# Design review: a nanobody against a YwqK family antitoxin

The starting design is a 120-residue nanobody (VHH) modelled against the strands and adjoining loops of a YwqK family antitoxin from a Mucilaginibacter toxin-antitoxin system.

Target sequence, possibly one domain of the protein: MGLIVTYDDVQQRGTDSGGGIIYYYKGFPLTGMIRETVDGIVVGESEFTDGHIGGVQRLFYSSGQIEEEYTIWFNKLEGTFTEWDKNGNVTSQTYWKNGVQIG

Starting design: QVQLQESGGGLVQPGGSLRLSCAASGFISRRSVMSWVRQAPGEGREWVSSISLISGRTFYAKSVKGRFTIARDNVKNTLYLLMDSLKSDDTAVYYCAKGRITLINLSTSWGQGTQVTVSS

Predicted complex (target, then binder):
């Protein structure tokens, strides 16, 4: 687990060709995770690489149970997209390559 | 499936103001990110602003920060873009979009667009 920051820790520096916001941390392109909380409860995590969205993206229920997990590279879905219910049961799992659903 | 319909565009003088609305029909998950995206003639789509429905956190392109305000009325299921201090460079068709992140290519629903023209 690398660097974890909040949206208040980073600076917006434009958008990339896919429309994603480019973030910097302490003057450098962000490589790390932006973790978002609401009332002290983690609701989301978004991984960035060299300032661009890239890596694992997560959403959570208010209980702390993971709700969604997927990976983005080059502004496209890549790999497994998993959804869970509040009890931790997988309710959906799809497979993506270069932004195209393959299963 | 969500249907999105933009309105509120028009012709305005530089320095003027407009309020765009995006009415949504159907359920919008609190996991959604709602966005405004614009496209000027002969140009690609340009992200303008987004709001996270789970946290309420707002995001703005540098070109509009301080002049535009994104807002959501959860009761009316309506997204707004309040545009102040309009410039000729703001002339475009404005679309609202629903997605999981601010990436244009990951938006799952788009509206038809509303024309904003800023003319001296």
């Amino acid at each position: 687990m690398g660097l974890i920051v909040t949206y208040d820790d980073v600076q917006q520096r434009g958008t990339d060709s896919g429309g994603g916001i480019i973030y910097y941390y302490k003057g450098f392109p962000l490589t790390g995770m932006i973790r978002e909380t609401v009332d002290g409860i983690v609701v989301g995590e978004s991984e960035f690489t060299d300032g661009h969205i890239g890596g694992v993206q997560r959403l959570f229920y208010s209980s702390g149970q993971i709700e969604e997990e997927y990976t983005i590279w080059f502004n496209k879905l890549e790999g497994t997209f998993t959804e869970w219910d509040k009890n931790g049961n997988v309710t959906s799992q799809t497979y993506w390559k270069n932004g195209v659903q393959i299963g | 499936q969500v249907q999105l319909q933009e309105s509120g565009g028009g012709l305005v003088q530089p320095g003027g103001s407009l309020r765009l609305s995006c009415a949504a029909s159907g359920f919008i998950s609190r996991r959604s990110v709602m966005s405004w995206v614009r496209q000027a003639p002969g140009e690609g789509r340009e992200w303008v602003s987004s709001i996270s429905l789970i946290s309420g956190r707002t995001f703005y392109a540098k070109s509009v920060k301080g002049r535009f305000t994104i807002a959501r009325d959860n009761v009316k299921n309506t997204l707004y873009l309040l545009m102040d201090s309009l410039k000729s460079d703001d002339t475009a068709v404005y679309y609202c979009a629903k997605g999981r992140i601010t990436l244009i290519n990951l938006s799952t629903s788009w509206g038809q667009g509303t024309q904003v023209t800023v003319s001296s």

Positions are numbered sequentially along each chain, without an antibody numbering scheme. In the binder's CDR1, R31 forms a salt bridge with target E67. In CDR2, R57 pairs with target D8, and F59 rests against target Y7 and I21. CDR3 places R100 by target E68 and F81, then runs along the target's G18, G19, I53, I72 and N75. Framework residues W47 and Y60 also touch the target.

All structures and binding outcomes here are computed, and none has been measured.

## 1. R to K at position 31

Mutating R to K at position 31 puts the design ahead in the prediction. Lysine keeps the arginine's contacts with target L59 and E67 and adds salt bridges to target E68 and E83, although binder L106 leaves target I72. The compact amine probably fits this acidic cluster better than the broad guanidinium. K31 is carried forward.

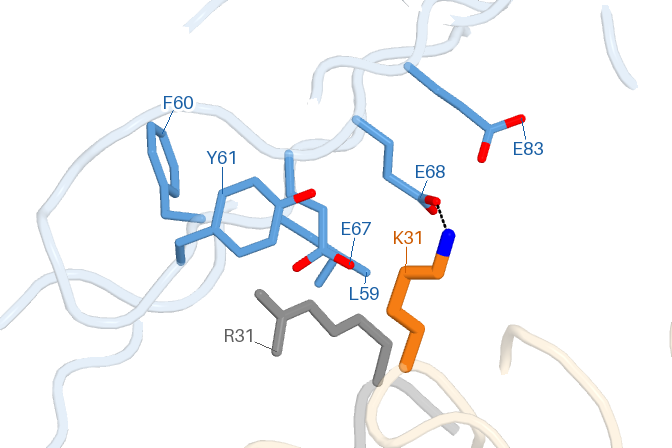
R to K at position 31, with the old side chain in gray, the new one in orange, and target residues including L59, E67, E68 and E83 in blue. Dashes in these pictures mark polar contacts in a single prediction; the text counts only contacts that most of the models share.

## 2. I to T at position 101

With I to T at position 101, the design comes out ahead of the running best. The isoleucine has no stable contact in that background, and threonine only grazes target I53, Y70 and I72. Nearby, binder R100 settles against target E68 and Y70, and binder T102 against target I21, while K31 loses its bridge to target E67. A smaller, more polar residue may let CDR3 seat better. T101 joins K31 in the running best.

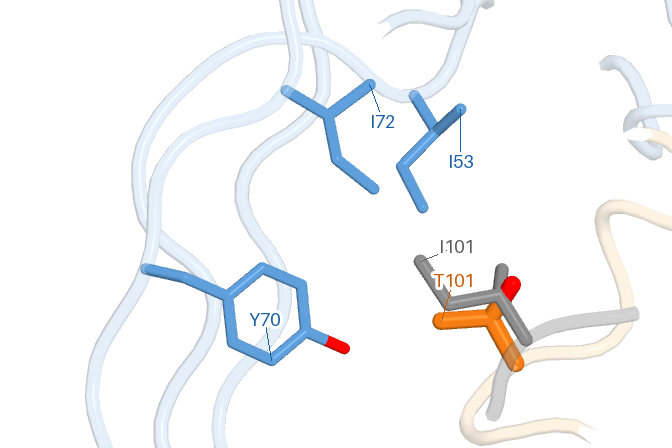
I to T at position 101, beside target I53, Y70 and I72.

## 3. I to Y at position 54

Changing I to Y at position 54 leaves the prediction about level. Both side chains lie against target V43 and L59, so this hydrophobic patch seems to accept a ring without rewarding it. New contacts from binder T101 and L103 to target I53 and G20 bring no evident advantage. I54 stays.

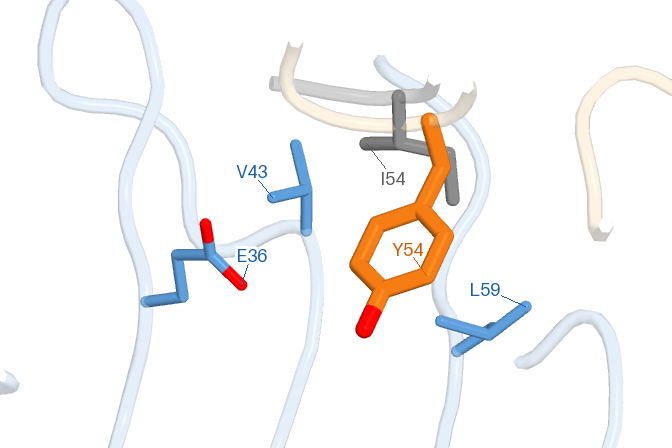
I to Y at position 54, near target E36, V43 and L59.

## 4. F to W at position 59 and R to K at position 100

Together, F to W at position 59 and R to K at position 100 come out far behind in the prediction. Tryptophan still covers target Y7 and I21 and adds a hydrogen bond to target Y23. Lysine retains the arginine's contacts with target E68, Y70 and F81. Elsewhere, binder K31 replaces R30 in bridging to target E67, and binder I104 leaves target G19. These shifts hardly explain so large a drop, and neither mutation can be singled out. Both are set aside.

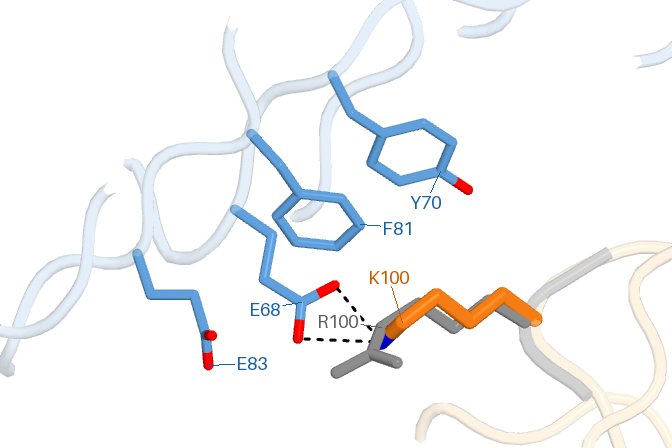
R to K at position 100, among target E68, Y70, F81 and E83.

## 5. T to V at position 102

The design with T to V at position 102 falls far behind the running best. Threonine sits against target I21, whereas valine merely brushes target G19, G20 and I21. Binder R100, L103 and L106 also lose packing against target E68, G18 and I72, respectively. Since the two side chains are similar in size, the hydroxyl may help maintain the loop's shape. T102 is kept.

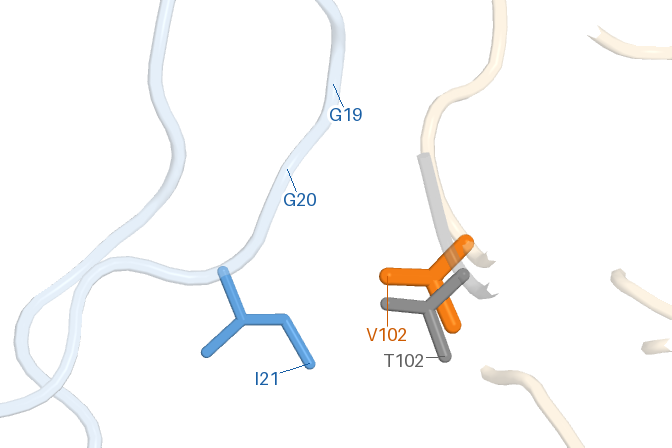
T to V at position 102, next to target G19, G20 and I21.

## 6. F to L at position 59

The prediction places F to L at position 59 far behind. Phenylalanine spans target Y7 and I21, but leucine reaches only I21, and CDR3 loses some packing too. The aromatic contact with target Y7 probably matters, although design 4 retains it and still trails. The binder keeps F59.

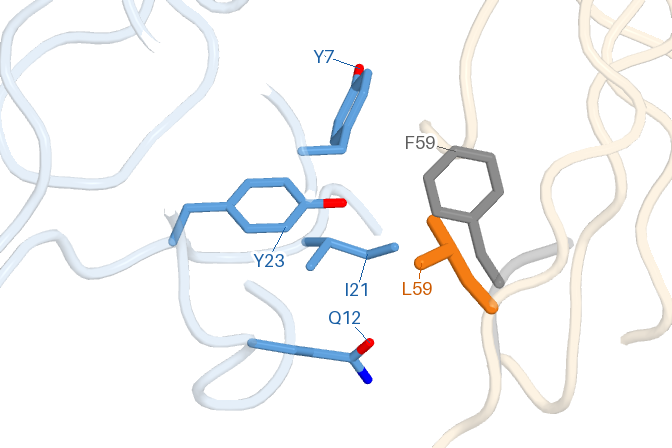
F to L at position 59, with target Y7, Q12, I21 and Y23.

## 7. R to Y at position 100

Mutating R to Y at position 100 also comes out far behind in the prediction. Arginine forms a salt bridge with target E68 while lying against target Y70 and F81, and tyrosine keeps only the F81 contact. This site appears to suit a long, positive side chain that can serve both the acid and the rings. R100 remains.

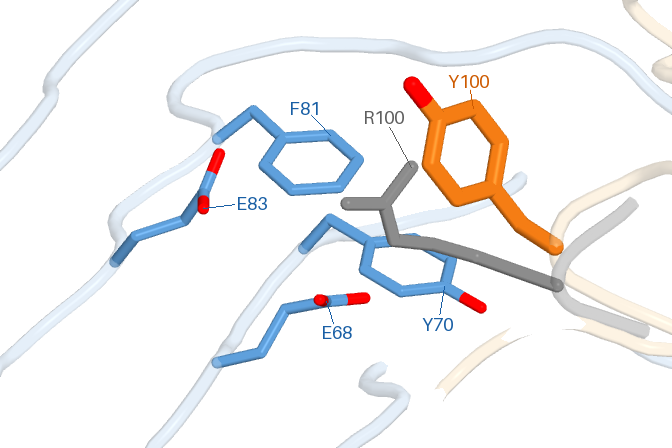
R to Y at position 100, facing target E68, Y70, F81 and E83.

## 8. R to H at position 30

With R to H at position 30, the design is neither ahead nor behind. The arginine's salt bridge to target E67 becomes a hydrogen bond from histidine, suggesting that a polar link is enough here. The running best keeps R30.

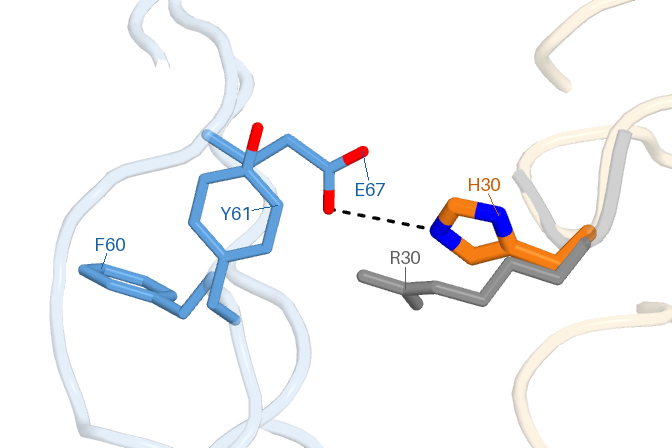
R to H at position 30, near target F60, Y61 and E67.

## 9. R to K at position 57 and L to V at position 106

Combining R to K at position 57 with L to V at position 106 leaves the design far behind in the prediction. In the running best, R57 lies on target Y7 and bridges target D8 and E36, while L106 touches target I72. The variant cannot be placed reliably, so its contacts are unknown. Shorter side chains might miss those partners, but the two effects cannot be separated. Neither mutation is kept.

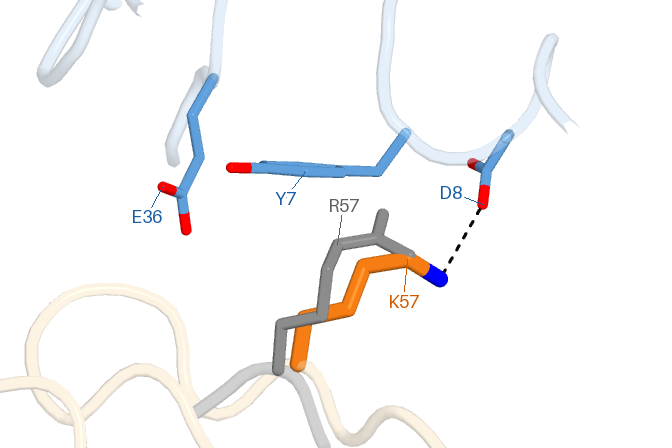
R to K at position 57, with target Y7, D8 and E36.

## 10. T to G at position 102 and I to P at position 104

A design carrying T to G at position 102 and I to P at position 104 comes out far behind. Glycine gives up target I21 and only skims target I53, Q57, Y70 and I72. Proline meets target G20 and I53 in place of G19. Despite gains elsewhere, including a backbone hydrogen bond from binder T101 to target Y70, R100 loses its packing on target E68, Y70 and F81. Glycine loosens a backbone and proline restricts it, so the pair plausibly reshapes CDR3. Both are dropped.

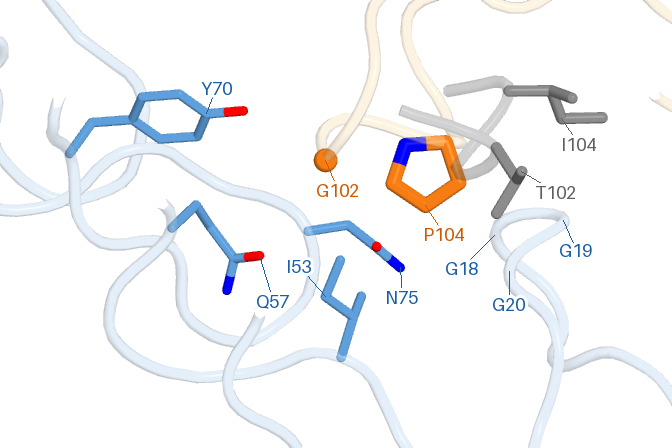
T to G at position 102 and I to P at position 104, around target G19, G20, I53, Q57 and Y70.

## 11. R to L at position 30

Changing R to L at position 30 puts the design behind in the prediction. Leucine cannot replace the salt bridge to target E67 and finds no lasting contact. Binder K31 picks up target E67 but releases target E83. Read alongside the histidine variant, this suggests that a polar partner for E67 at position 30 frees K31 to reach E83. R30 stays.

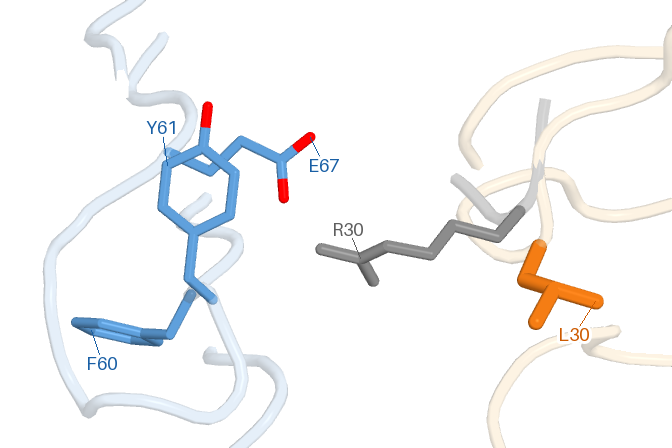
R to L at position 30, beside target F60, Y61 and E67.

## 12. R to Q at position 30 and N to H at position 105

The pairing of R to Q at position 30 and N to H at position 105 lands far behind the running best. Binder R30 contacts target E67 and binder N105 contacts target G18, but neither replacement holds on to the target. Binder R100 and L103 lose packing as well. Polarity alone evidently does not secure the E67 link, though either mutation could drive the drop. Neither is carried forward.

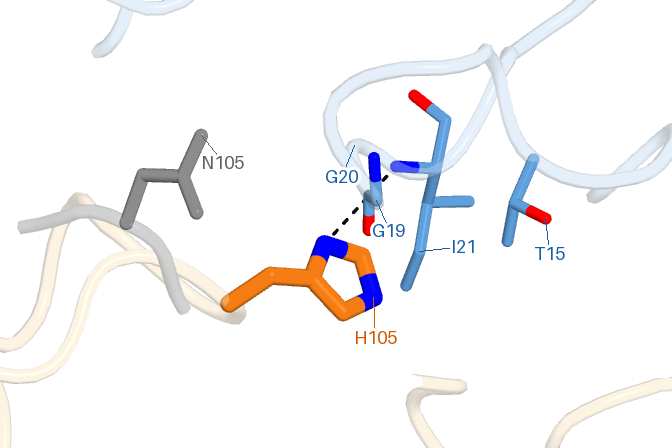
N to H at position 105, with the old binder overlaid on the new pose, near target T15, G19, G20 and I21.

## 13. L to G at position 103

Mutating L to G at position 103 comes out roughly even in the prediction. Leucine touches target G18, I72 and N75, while glycine scarcely meets the target's G18 to G20 stretch. Binder T101 and L106 gain contacts with target I53 and N75, which may compensate. Bulk seems dispensable here, but the running best is unchanged.

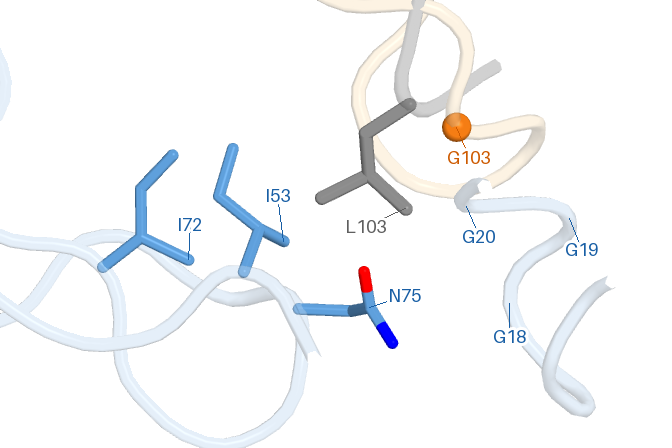
L to G at position 103, among target G18, G19, G20, I72 and N75.

## 14. I to P at position 104

On its own, I to P at position 104 comes out behind. Proline preserves the contact with target G19, but binder L103 and N105 both leave target G18. Its constrained ring and lack of an amide hydrogen may suit this close backbone approach poorly. The setback is smaller than in design 10, implying that the glycine at position 102 adds to the loss there. I104 is retained.

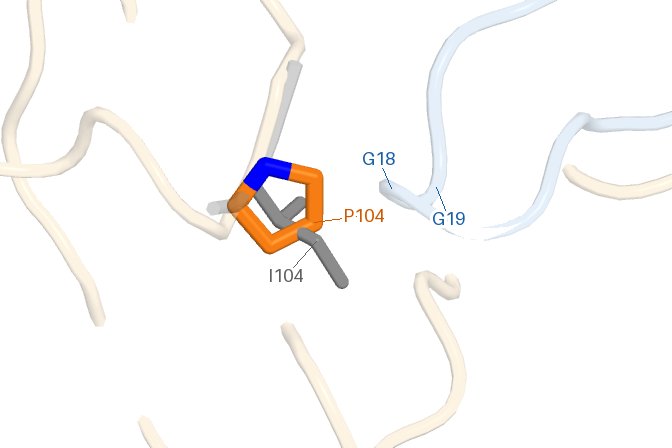
I to P at position 104, alongside target G18 and G19.

## 15. K to Y at position 31

With K to Y at position 31, the design drops far behind in the prediction. Lysine rests on target L59 and E67 and bridges target E68 and E83, whereas the tyrosine variant yields no dependable pose. A bulky, neutral ring is presumably a poor match for these clustered acids. K31 remains.

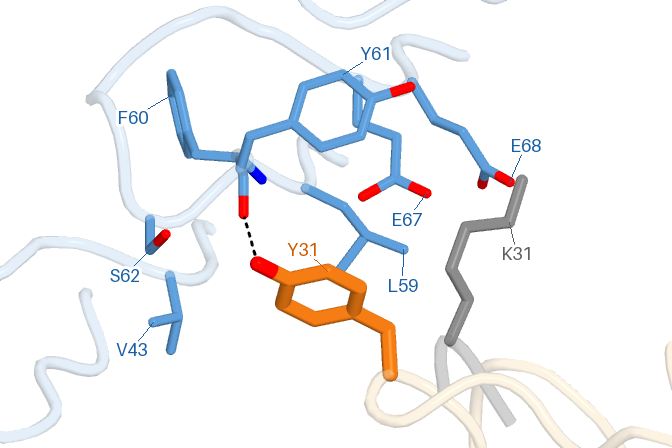
K to Y at position 31, near target L59, Y61, E67 and E68.

## 16. L to T at position 103 and N to A at position 105

Together, L to T at position 103 and N to A at position 105 come out ahead in the prediction. Threonine keeps target N75 and trades target G18 and I72 for G20. Alanine keeps the contact with target G18 and adds a hydrogen bond between their backbones. Binder T101 also gains target I53, and binder L106 gains target N75. Smaller side chains may let CDR3 lie closer to the target's glycines, though neither mutation can take the credit alone. Both are carried forward.

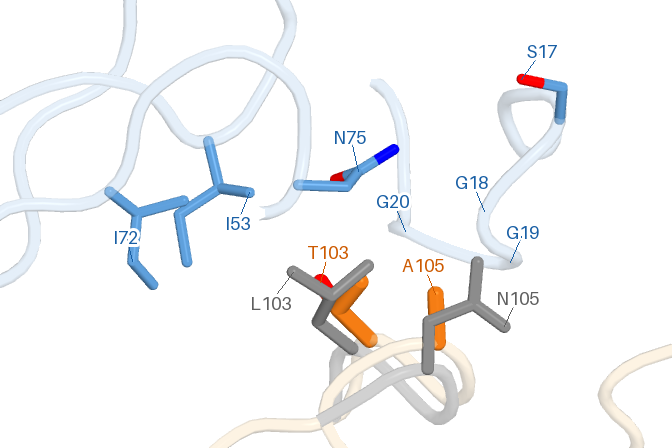
L to T at position 103 and N to A at position 105, with target G18, G19, G20, I72 and N75.

## The final design and what the target favors

Design 16 is the best overall, carrying K31, T101, T103 and A105. It comes out far ahead of the start, and its interface is predicted with confidence.

Final design: QVQLQESGGGLVQPGGSLRLSCAASGFISRKSVMSWVRQAPGEGREWVSSISLISGRTFYAKSVKGRFTIARDNVKNTLYLLMDSLKSDDTAVYYCAKGRTTTIALSTSWGQGTQVTVSS

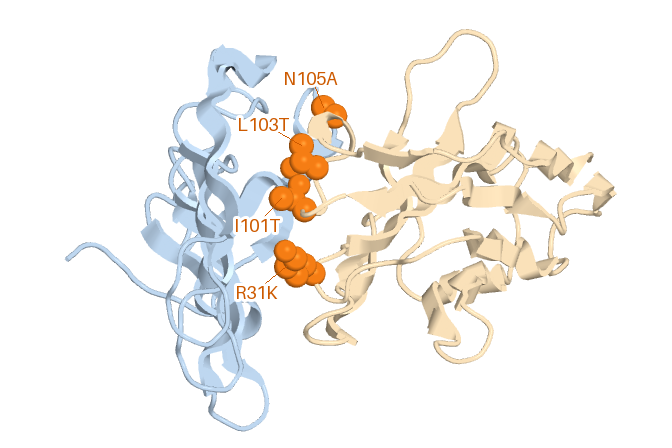
The whole final complex, with the target in pale blue, the binder in pale orange and the side chains that differ from the start as orange spheres.

The predictions favor positive charge against the target's E67, E68 and E83. Lysine is preferred to arginine at binder position 31, arginine suits position 100, and position 30 accepts arginine or histidine as a partner for target E67.

In CDR2, they favor phenylalanine at position 59, spanning target Y7 and I21, while position 54 accepts isoleucine or tyrosine. Binder R57 bridges target D8 and E36 and seems worth keeping, although it is never changed alone.

Along the target's G18 to G20 stretch, the favored CDR3 has threonines at positions 101 to 103, then I104 and A105 hydrogen bonding through their backbones to target G18. Binder L106 rests against target I72, N75 and K76.

The predictions argue against tyrosine at binder position 31 or 100, leucine at 30 or 59, valine at 102 and proline at 104. Even conservative mutations deserve caution, since both paired designs that replace an interface arginine with lysine come out far behind.